# Mutating a minibinder against a predicted lactoylglutathione lyase

The target, a predicted lactoylglutathione lyase from Actinomycetes, posed a mixed chemical problem. Its site combined β-strands, whose backbones need hydrogen-bond partners, with nonpolar side chains that favor burial and charged loop residues that favor water.

Target sequence: MTLENMIDHITLQVSDVRASRAFYERLLAPCGTQVVAEDGDTVGLGRGEKADIWIIPAEGRTDRELHVAFGADSRDHVDQVHRTAVEMGVDVLGEPALLPQYEPGYYACYVRDPDGHNIEVVARTI

Starting minibinder: GYVEISVSDDAVRVRSDNLEVTVPNEDGDVVVTITRDDDDYITVYIYDDDDSDVPLLEIKIRLN

Modelled complex:
């Protein structure tokens, strides 16, 4: 199903909002992502004035692994995300690499978030 | 831009230009509900089929 629309935002439930905020704010800073909104126990992060992703406290168990891919403007940003992940000491699931089996110029790295989700950062430049 | 939603035996995928989410869906253990919120928005809810009260993910899409 394809819609002629845009994602306004996504809402992700997490086990510890403070831990996840620290993780995403630090990891995605090279891509220009920052905290842009707070509302009670919820935190909005985005690359502009508006949040693209909200993280909120889980209302129940969140034990299913999700895969979330964030776009990056360049391969250098993907490399910086990976360097940041190494400095943070988080589990690196995949070092930056070209993955032409997906599409030409696909360049991505993969890291584990605090809830065990597979977080990808990808540039699609040739 | 466009938002692409695909549901298969392996996964539910929601993709746009800068964001892609994949929820594993082995043998249909994930339920997808799409709700029209108003004239300008729809929300896609993705649930584990054994916990239908709390969504795994909510995706709000602005209609053009």
């Amino acid at each position: 199903m394809t819609l002629e629309n845009m994602i306004d935002h996504i809402t992700l439930q997490v086990s510890d909002v403070r831990a996840s905020r620290a993780f995403y704010e630090r990891l995605l800073a090279p891509c220009g992502t920052q905290v842009v909104a707070e509302d009670g126990d919820t935190v909005g992060l985005g690359r502009g004035e508006k949040a693209d992703i909200w993280i909120i406290p889980a209302e129940g168990r969140t034990d299913r692994e999700l895969h979330v891919a964030f776009g990056a403007d360049s391969r250098d940003h993907v490399d910086q995300v990976h360097r940041t992940a190494v400095e943070m000491g988080v589990d690196v699931l995949g070092e930056p690499a070209l993955l032409p089996q997906y599409e030409p110029g696909y360049y991505a790295c993969y890291v584990r978030d605090p809830d065990g989700h597979n977080i990808e950062v990808v540039a699609r430049t040739i | 831009g466009y938002v692409e939603i695909s549901v298969s035996d392996d996964a539910v995928r929601v993709r746009s230009d800068n964001l892609e989410v994949t929820v594993p869906n082995e043998d249909g253990d994930v339920v997808v509900t799409i709700t029209r919120d108003d004239d300008d928005y729809i929300t896609v809810y993705i649930y584990d089929d054994d916990d239908s009260d709390v969504p795994l993910l909510e995706i709000k899409i602005r209609l053009n």

All structures and binding outcomes were computed predictions, with no affinity measurements behind them. Each trial mutated the best binder so far, called the incumbent.

## 1. Leucine 56 to phenylalanine

The phenylalanine 56 variant was predicted to bind more avidly than the starting design and became the incumbent. In the binder's sixth strand, leucine had rested against target Arg64. Phenylalanine also reached target Leu66 and gained backbone pairing with Gln13, suggesting that the larger ring seated the strand better.

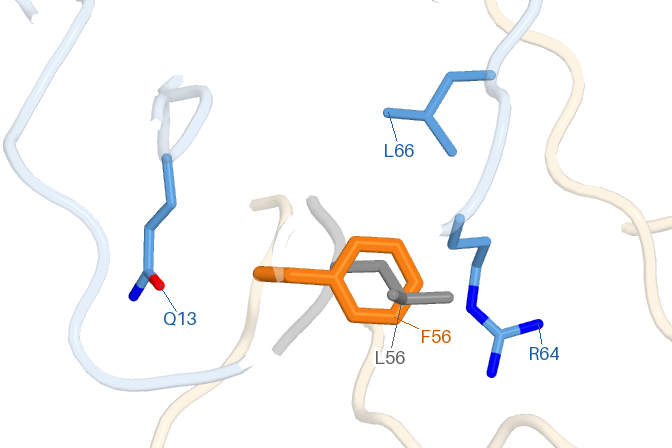
Leucine 56 (old side chain, gray) to phenylalanine (new, orange), with target Gln13, Arg64 and Leu66 (blue). The close-ups each come from a single predicted structure, whose polar contacts are dashed; the discussion ignores those that don't recur across predictions.

## 2. Valine 3 to isoleucine

Predicted binding by the isoleucine 3 variant resembled that of the incumbent, which was retained. Both loop residues lay against target Asn5, Met6 and Ile7, so the extra carbon found no new partner.

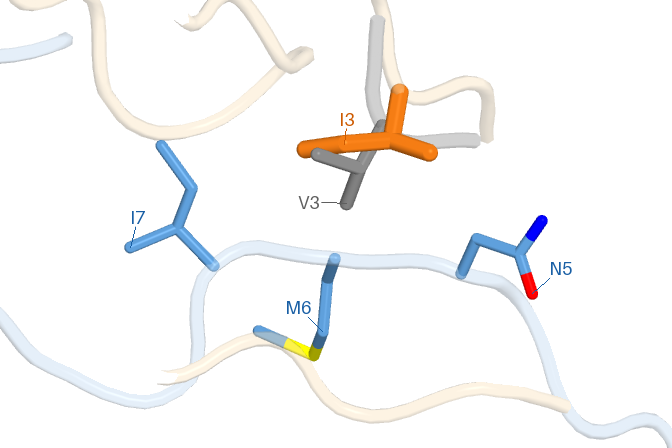
Valine 3 to isoleucine, with target Asn5, Met6 and Ile7.

## 3. Proline 55 to phenylalanine

With phenylalanine at loop position 55, modelled binding weakened, and proline stayed. The ring added contacts with target Thr11, Gln13 and Ile56, but binder Phe56 lost its backbone pairing with target Gln13. Proline's rigidity may have helped position the adjoining strand.

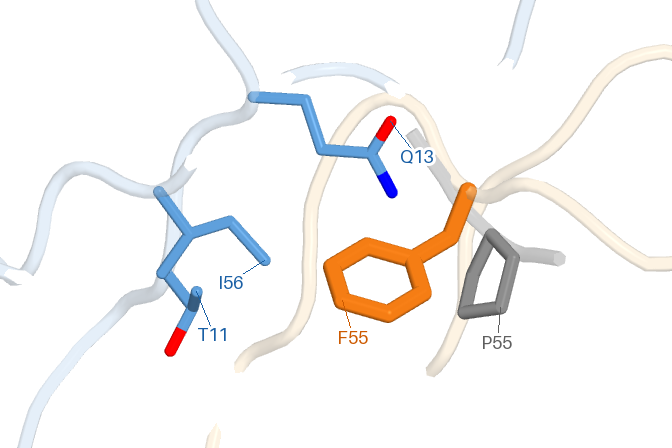
Proline 55 to phenylalanine, with target Thr11, Gln13 and Ile56.

## 4. Arginine 62 to methionine

Following mutation of arginine 62 to methionine, the complex was predicted to be about equally stable, and the incumbent stood. This sixth-strand position kept its backbone hydrogen bond to target Met6, and added packing against that residue brought no evident benefit.

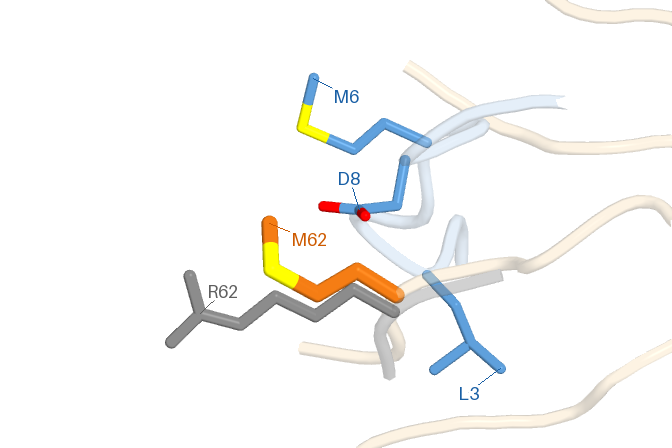
Arginine 62 to methionine, with target Leu3, Met6 and Asp8.

## 5. Leucine 19 to methionine

The methionine 19 variant was expected to bind more avidly than the incumbent and replaced it. This third-strand residue kept leucine's contacts with target Ile7, Ile10 and Phe70 and extended to Asp52, while binder Leu57 gained contact with target Ile10. A flexible, unbranched chain probably fitted this largely nonpolar patch better.

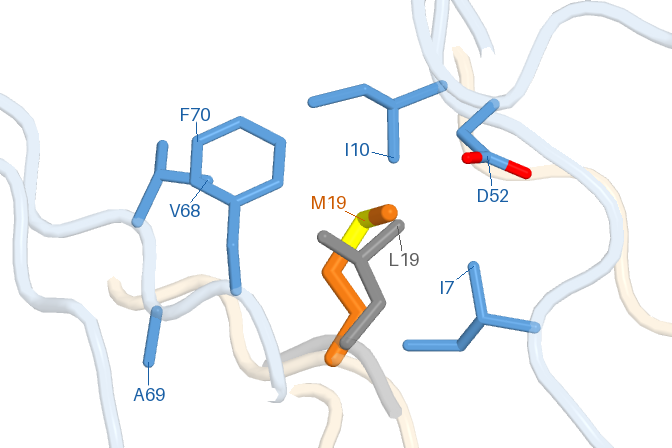
Leucine 19 to methionine, with target Ile7, Ile10, Asp52 and Phe70.

## 6. Leucine 57 to histidine

Computed binding by the histidine 57 variant fell far behind the incumbent's, and it was discarded. Leucine, in the sixth strand, had nestled against target Ile10 and Leu12. The variant could not be placed reliably, so its contacts were unknown, but a polar ring plausibly suited those hydrocarbon neighbors poorly.

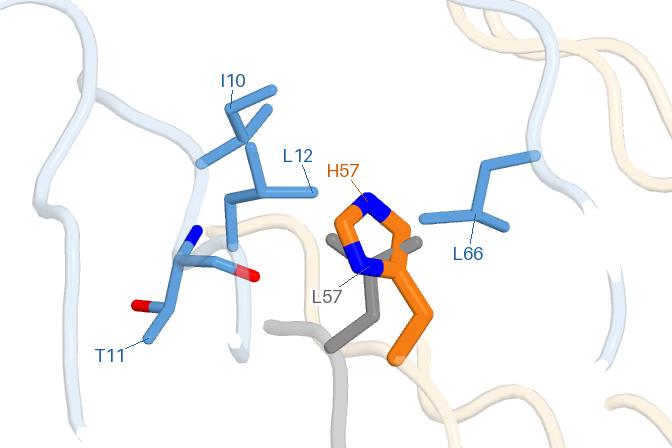
Leucine 57 to histidine, with target Ile10, Leu12 and Leu66.

## 7. Methionine 19 to tyrosine

With tyrosine at position 19, predicted binding weakened sharply, and methionine stayed. Tyrosine kept the same neighbors and hydrogen-bonded to target Asp52. However, binder Val14 and Asn18 lost interactions with target Ile7, as did binder Leu57 with target Ile10, suggesting that the rigid ring crowded the interface.

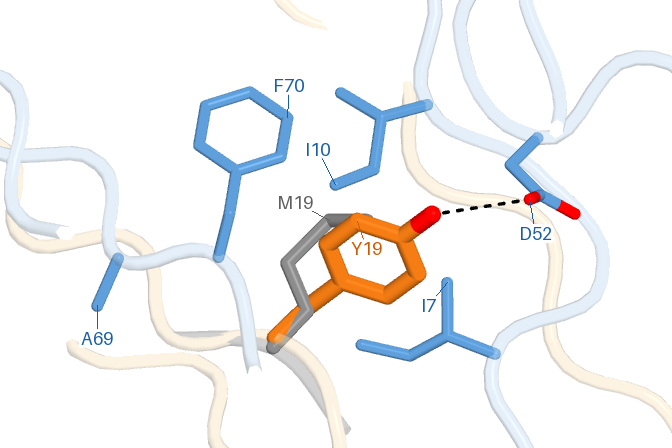
Methionine 19 to tyrosine, with target Ile7, Ile10, Asp52 and Phe70.

## 8. Asparagine 64 to threonine

After asparagine 64 became threonine, the modelled complex was about as stable, leaving the incumbent unchanged. The binder's last residue traded hydrogen bonds with target Leu3, Glu4 and Asn5 for bonding and packing at Glu4 alone, apparently an even exchange.

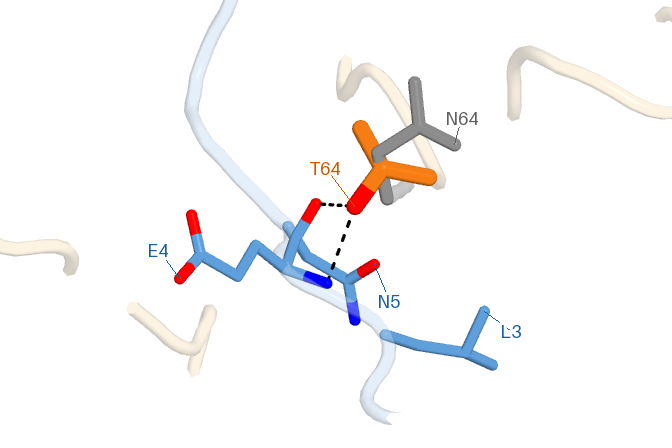
Asparagine 64 to threonine, with target Leu3, Glu4 and Asn5.

## 9. Methionine 19 to lysine

The lysine 19 variant was predicted to bind far less avidly than the incumbent and was dropped. Lysine still touched target Ile7 and formed a salt bridge with Asp52, but gave up Ile10 and Phe70. The ion pair probably could not repay the lost nonpolar packing.

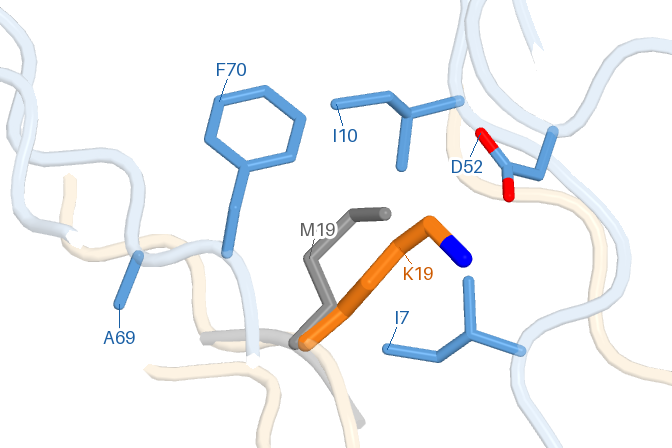
Methionine 19 to lysine, with target Ile7, Ile10, Asp52 and Phe70.

## 10. Leucine 57 to proline

Predicted binding by the proline 57 variant trailed the incumbent's by a wide margin, so leucine remained. Proline met target Leu66 instead of Ile10 and Leu12, and binder Phe56 lost its pairing with target Gln13. Lacking an amide hydrogen and restricting the backbone, proline probably distorted the strand.

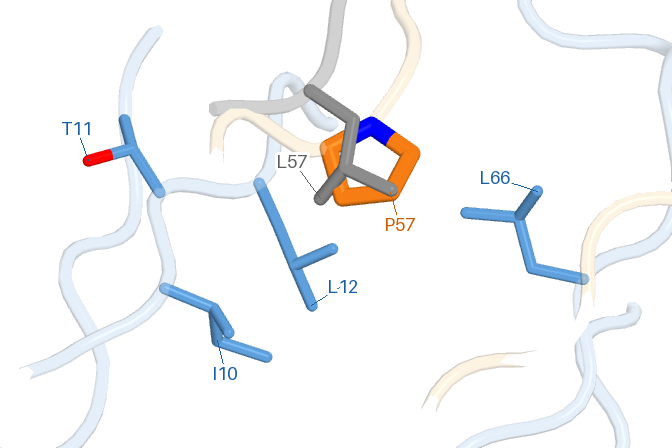
Leucine 57 to proline, with target Ile10, Leu12 and Leu66.

## 11. Valine 21 to phenylalanine

With phenylalanine at third-strand position 21, computed binding weakened greatly, and valine was kept. Both residues contacted target Ile10 and Val68, but binder Val14 and Asn18 lost interactions with target Ile7. As in trial 7, a bulky ring may have displaced its neighbors.

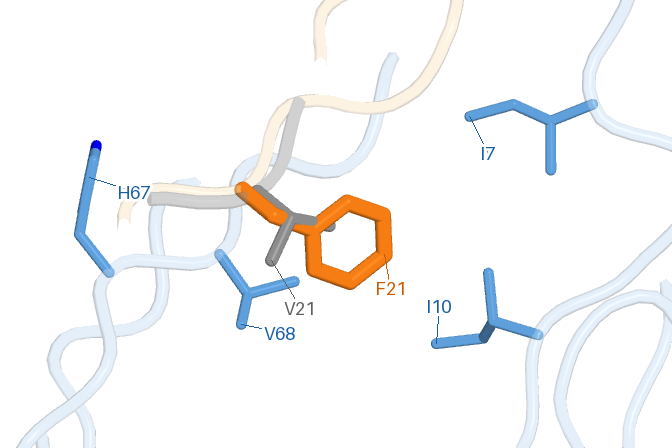
Valine 21 to phenylalanine, with target Ile7, Ile10 and Val68.

## 12. Tyrosine 2 to arginine, proline 24 to alanine, isoleucine 61 to valine

Following these mutations, the complex was predicted to be less stable, and none was kept. Binder positions 2 and 61 only grazed the target before and after. At position 24, packing against target Arg64 and Glu65 gave way to backbone hydrogen bonds, while binder Asp29 lost its salt bridge to target Arg64. No single mutation could be blamed.

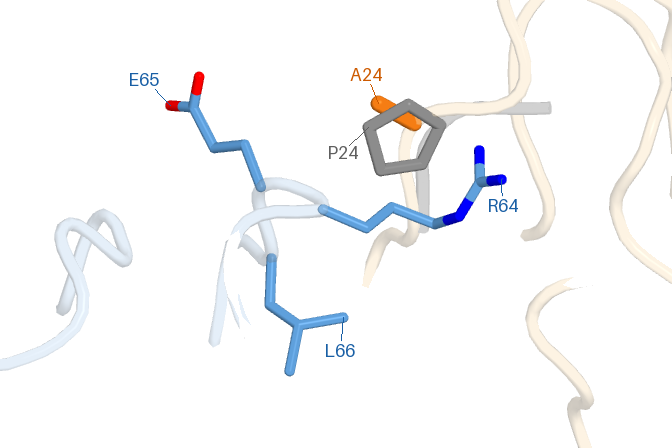
Proline 24 to alanine, with target Arg64, Glu65 and Leu66.

## 13. Glutamate 20 to histidine, threonine 22 to glutamine, lysine 60 to tyrosine

This variant was expected to bind about as well as the incumbent, which stayed. Binder His20 gained a hydrogen bond to target Glu120, and the mutated strand positions kept their backbone pairing with target Ala69, His67, Asp8 and His9. Reliance on main-chain bonds may explain the tolerance.

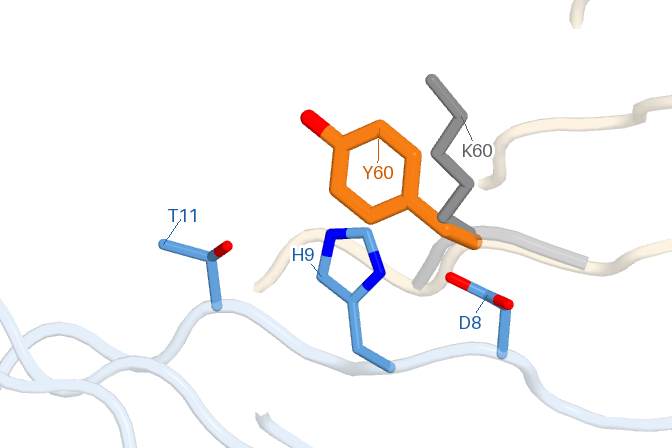
Lysine 60 to tyrosine, with target Asp8, His9 and Thr11.

## 14. Leucine 57 to isoleucine

Modelled binding by the isoleucine 57 variant resembled the incumbent's, and leucine was retained. Isoleucine preserved contact with target Ile10 and Leu12 and added Leu66. Unlike histidine or proline, it combined aliphatic character with a strand-compatible backbone, which apparently sufficed.

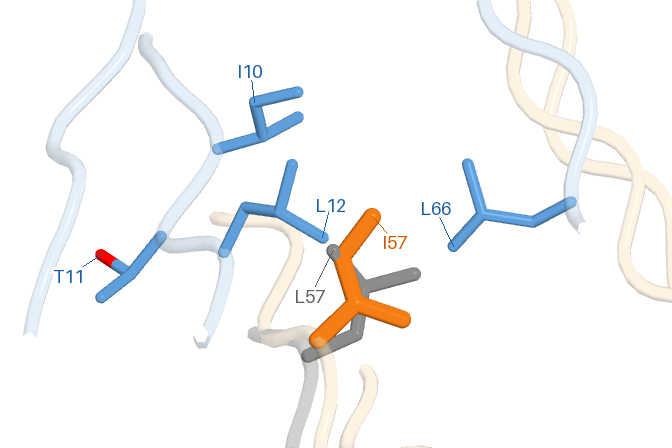
Leucine 57 to isoleucine, with target Ile10, Leu12 and Leu66.

## 15. Proline 55 to lysine

With lysine at position 55, predicted binding weakened, and the incumbent stood. The backbone hydrogen bond to target Gln13 survived, but binder Leu57 lost target Leu12, and binder Asn18 lost pairing with target Gly71. As in trial 3, losses elsewhere suggested a shaping role for proline.

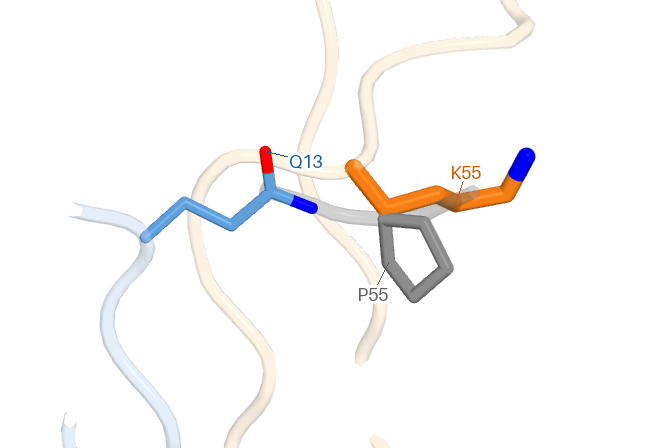
Proline 55 to lysine, with target Gln13.

## 16. Valine 23 to tryptophan

After valine 23 became tryptophan, the computed complex was far less stable, and the mutation was discarded. This third-strand position still touched target Leu66, but binder Pro24 and Leu57 lost contact with target Glu65 and Ile10, respectively. The indole was probably too large.

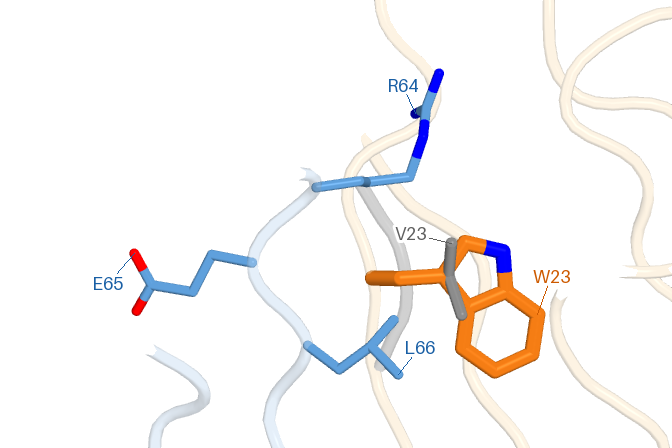
Valine 23 to tryptophan, with target Arg64, Glu65 and Leu66.

## 17. Tyrosine 41 to arginine, aspartate 50 to glutamate, lysine 60 to histidine

This variant was predicted to bind more avidly and became the incumbent. In the binder's fifth strand, Arg41 replaced tyrosine's packing against target Asp8 with a salt bridge, although it approached the like-charged target Lys50. Binder loop position 50 had no persistent contact before or after, and His60 preserved pairing with target Asp8 and His9. The salt bridge may have helped, but no mutation was tested alone.

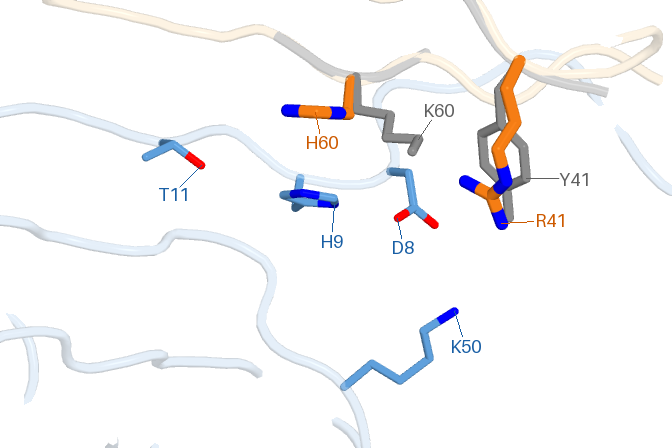
Lysine 60 to histidine and tyrosine 41 to arginine, with target Asp8, His9, Thr11 and Lys50.

## 18. Asparagine 25 to aspartate

Predicted binding by the aspartate 25 variant resembled that of the incumbent, which was kept. The loop asparagine had lacked a lasting target contact, and aspartate merely brushed target Arg64, probably too lightly for its charge to matter.

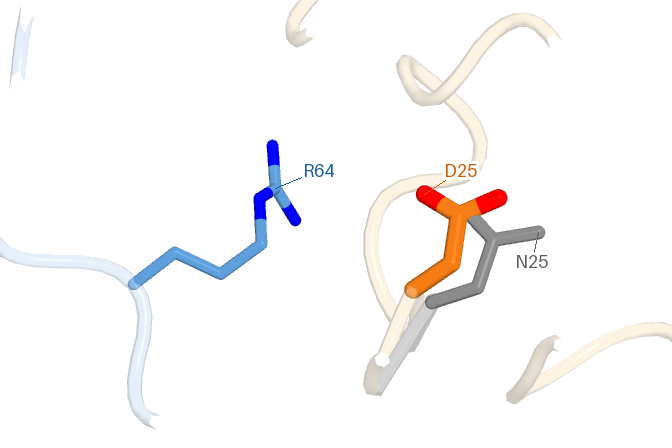
Asparagine 25 to aspartate, with target Arg64.

## The best design and what the predictions favored

The best design came from trial 17 and carried Met19, Arg41, Glu50, Phe56 and His60. It was predicted to bind far better than the start, with a confidently modelled interface.

Final sequence: GYVEISVSDDAVRVRSDNMEVTVPNEDGDVVVTITRDDDDRITVYIYDDEDSDVPFLEIHIRLN

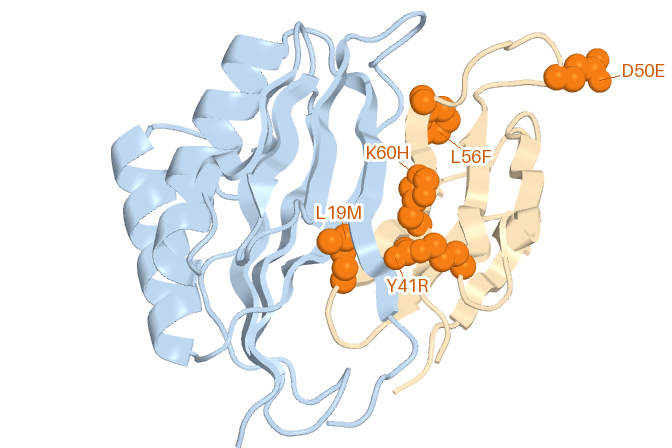
The final complex, with the target pale blue, the binder pale orange and side chains differing from the start as orange spheres.

The predictions favored binder strands that paired with the target backbone along Met6 to Gln13 and His67 to Ala69, around closely fitted nonpolar side chains. Binder position 19 did best with flexible methionine against target Ile7, Ile10 and Phe70. Position 57 needed leucine or isoleucine against target Ile10 and Leu12, and position 56 benefited from phenylalanine beside target Arg64 and Leu66. Compact valines suited binder positions 21 and 23, and proline suited 55. Arginine opposite target Asp8 was supported only as part of a combined change.

The predictions disfavored aromatic bulk at binder positions 19, 21 and 23, lysine at 19, histidine or proline at 57, and replacement of Pro55. A new hydrogen bond or salt bridge did not compensate for disturbed packing around target Ile7 and Ile10.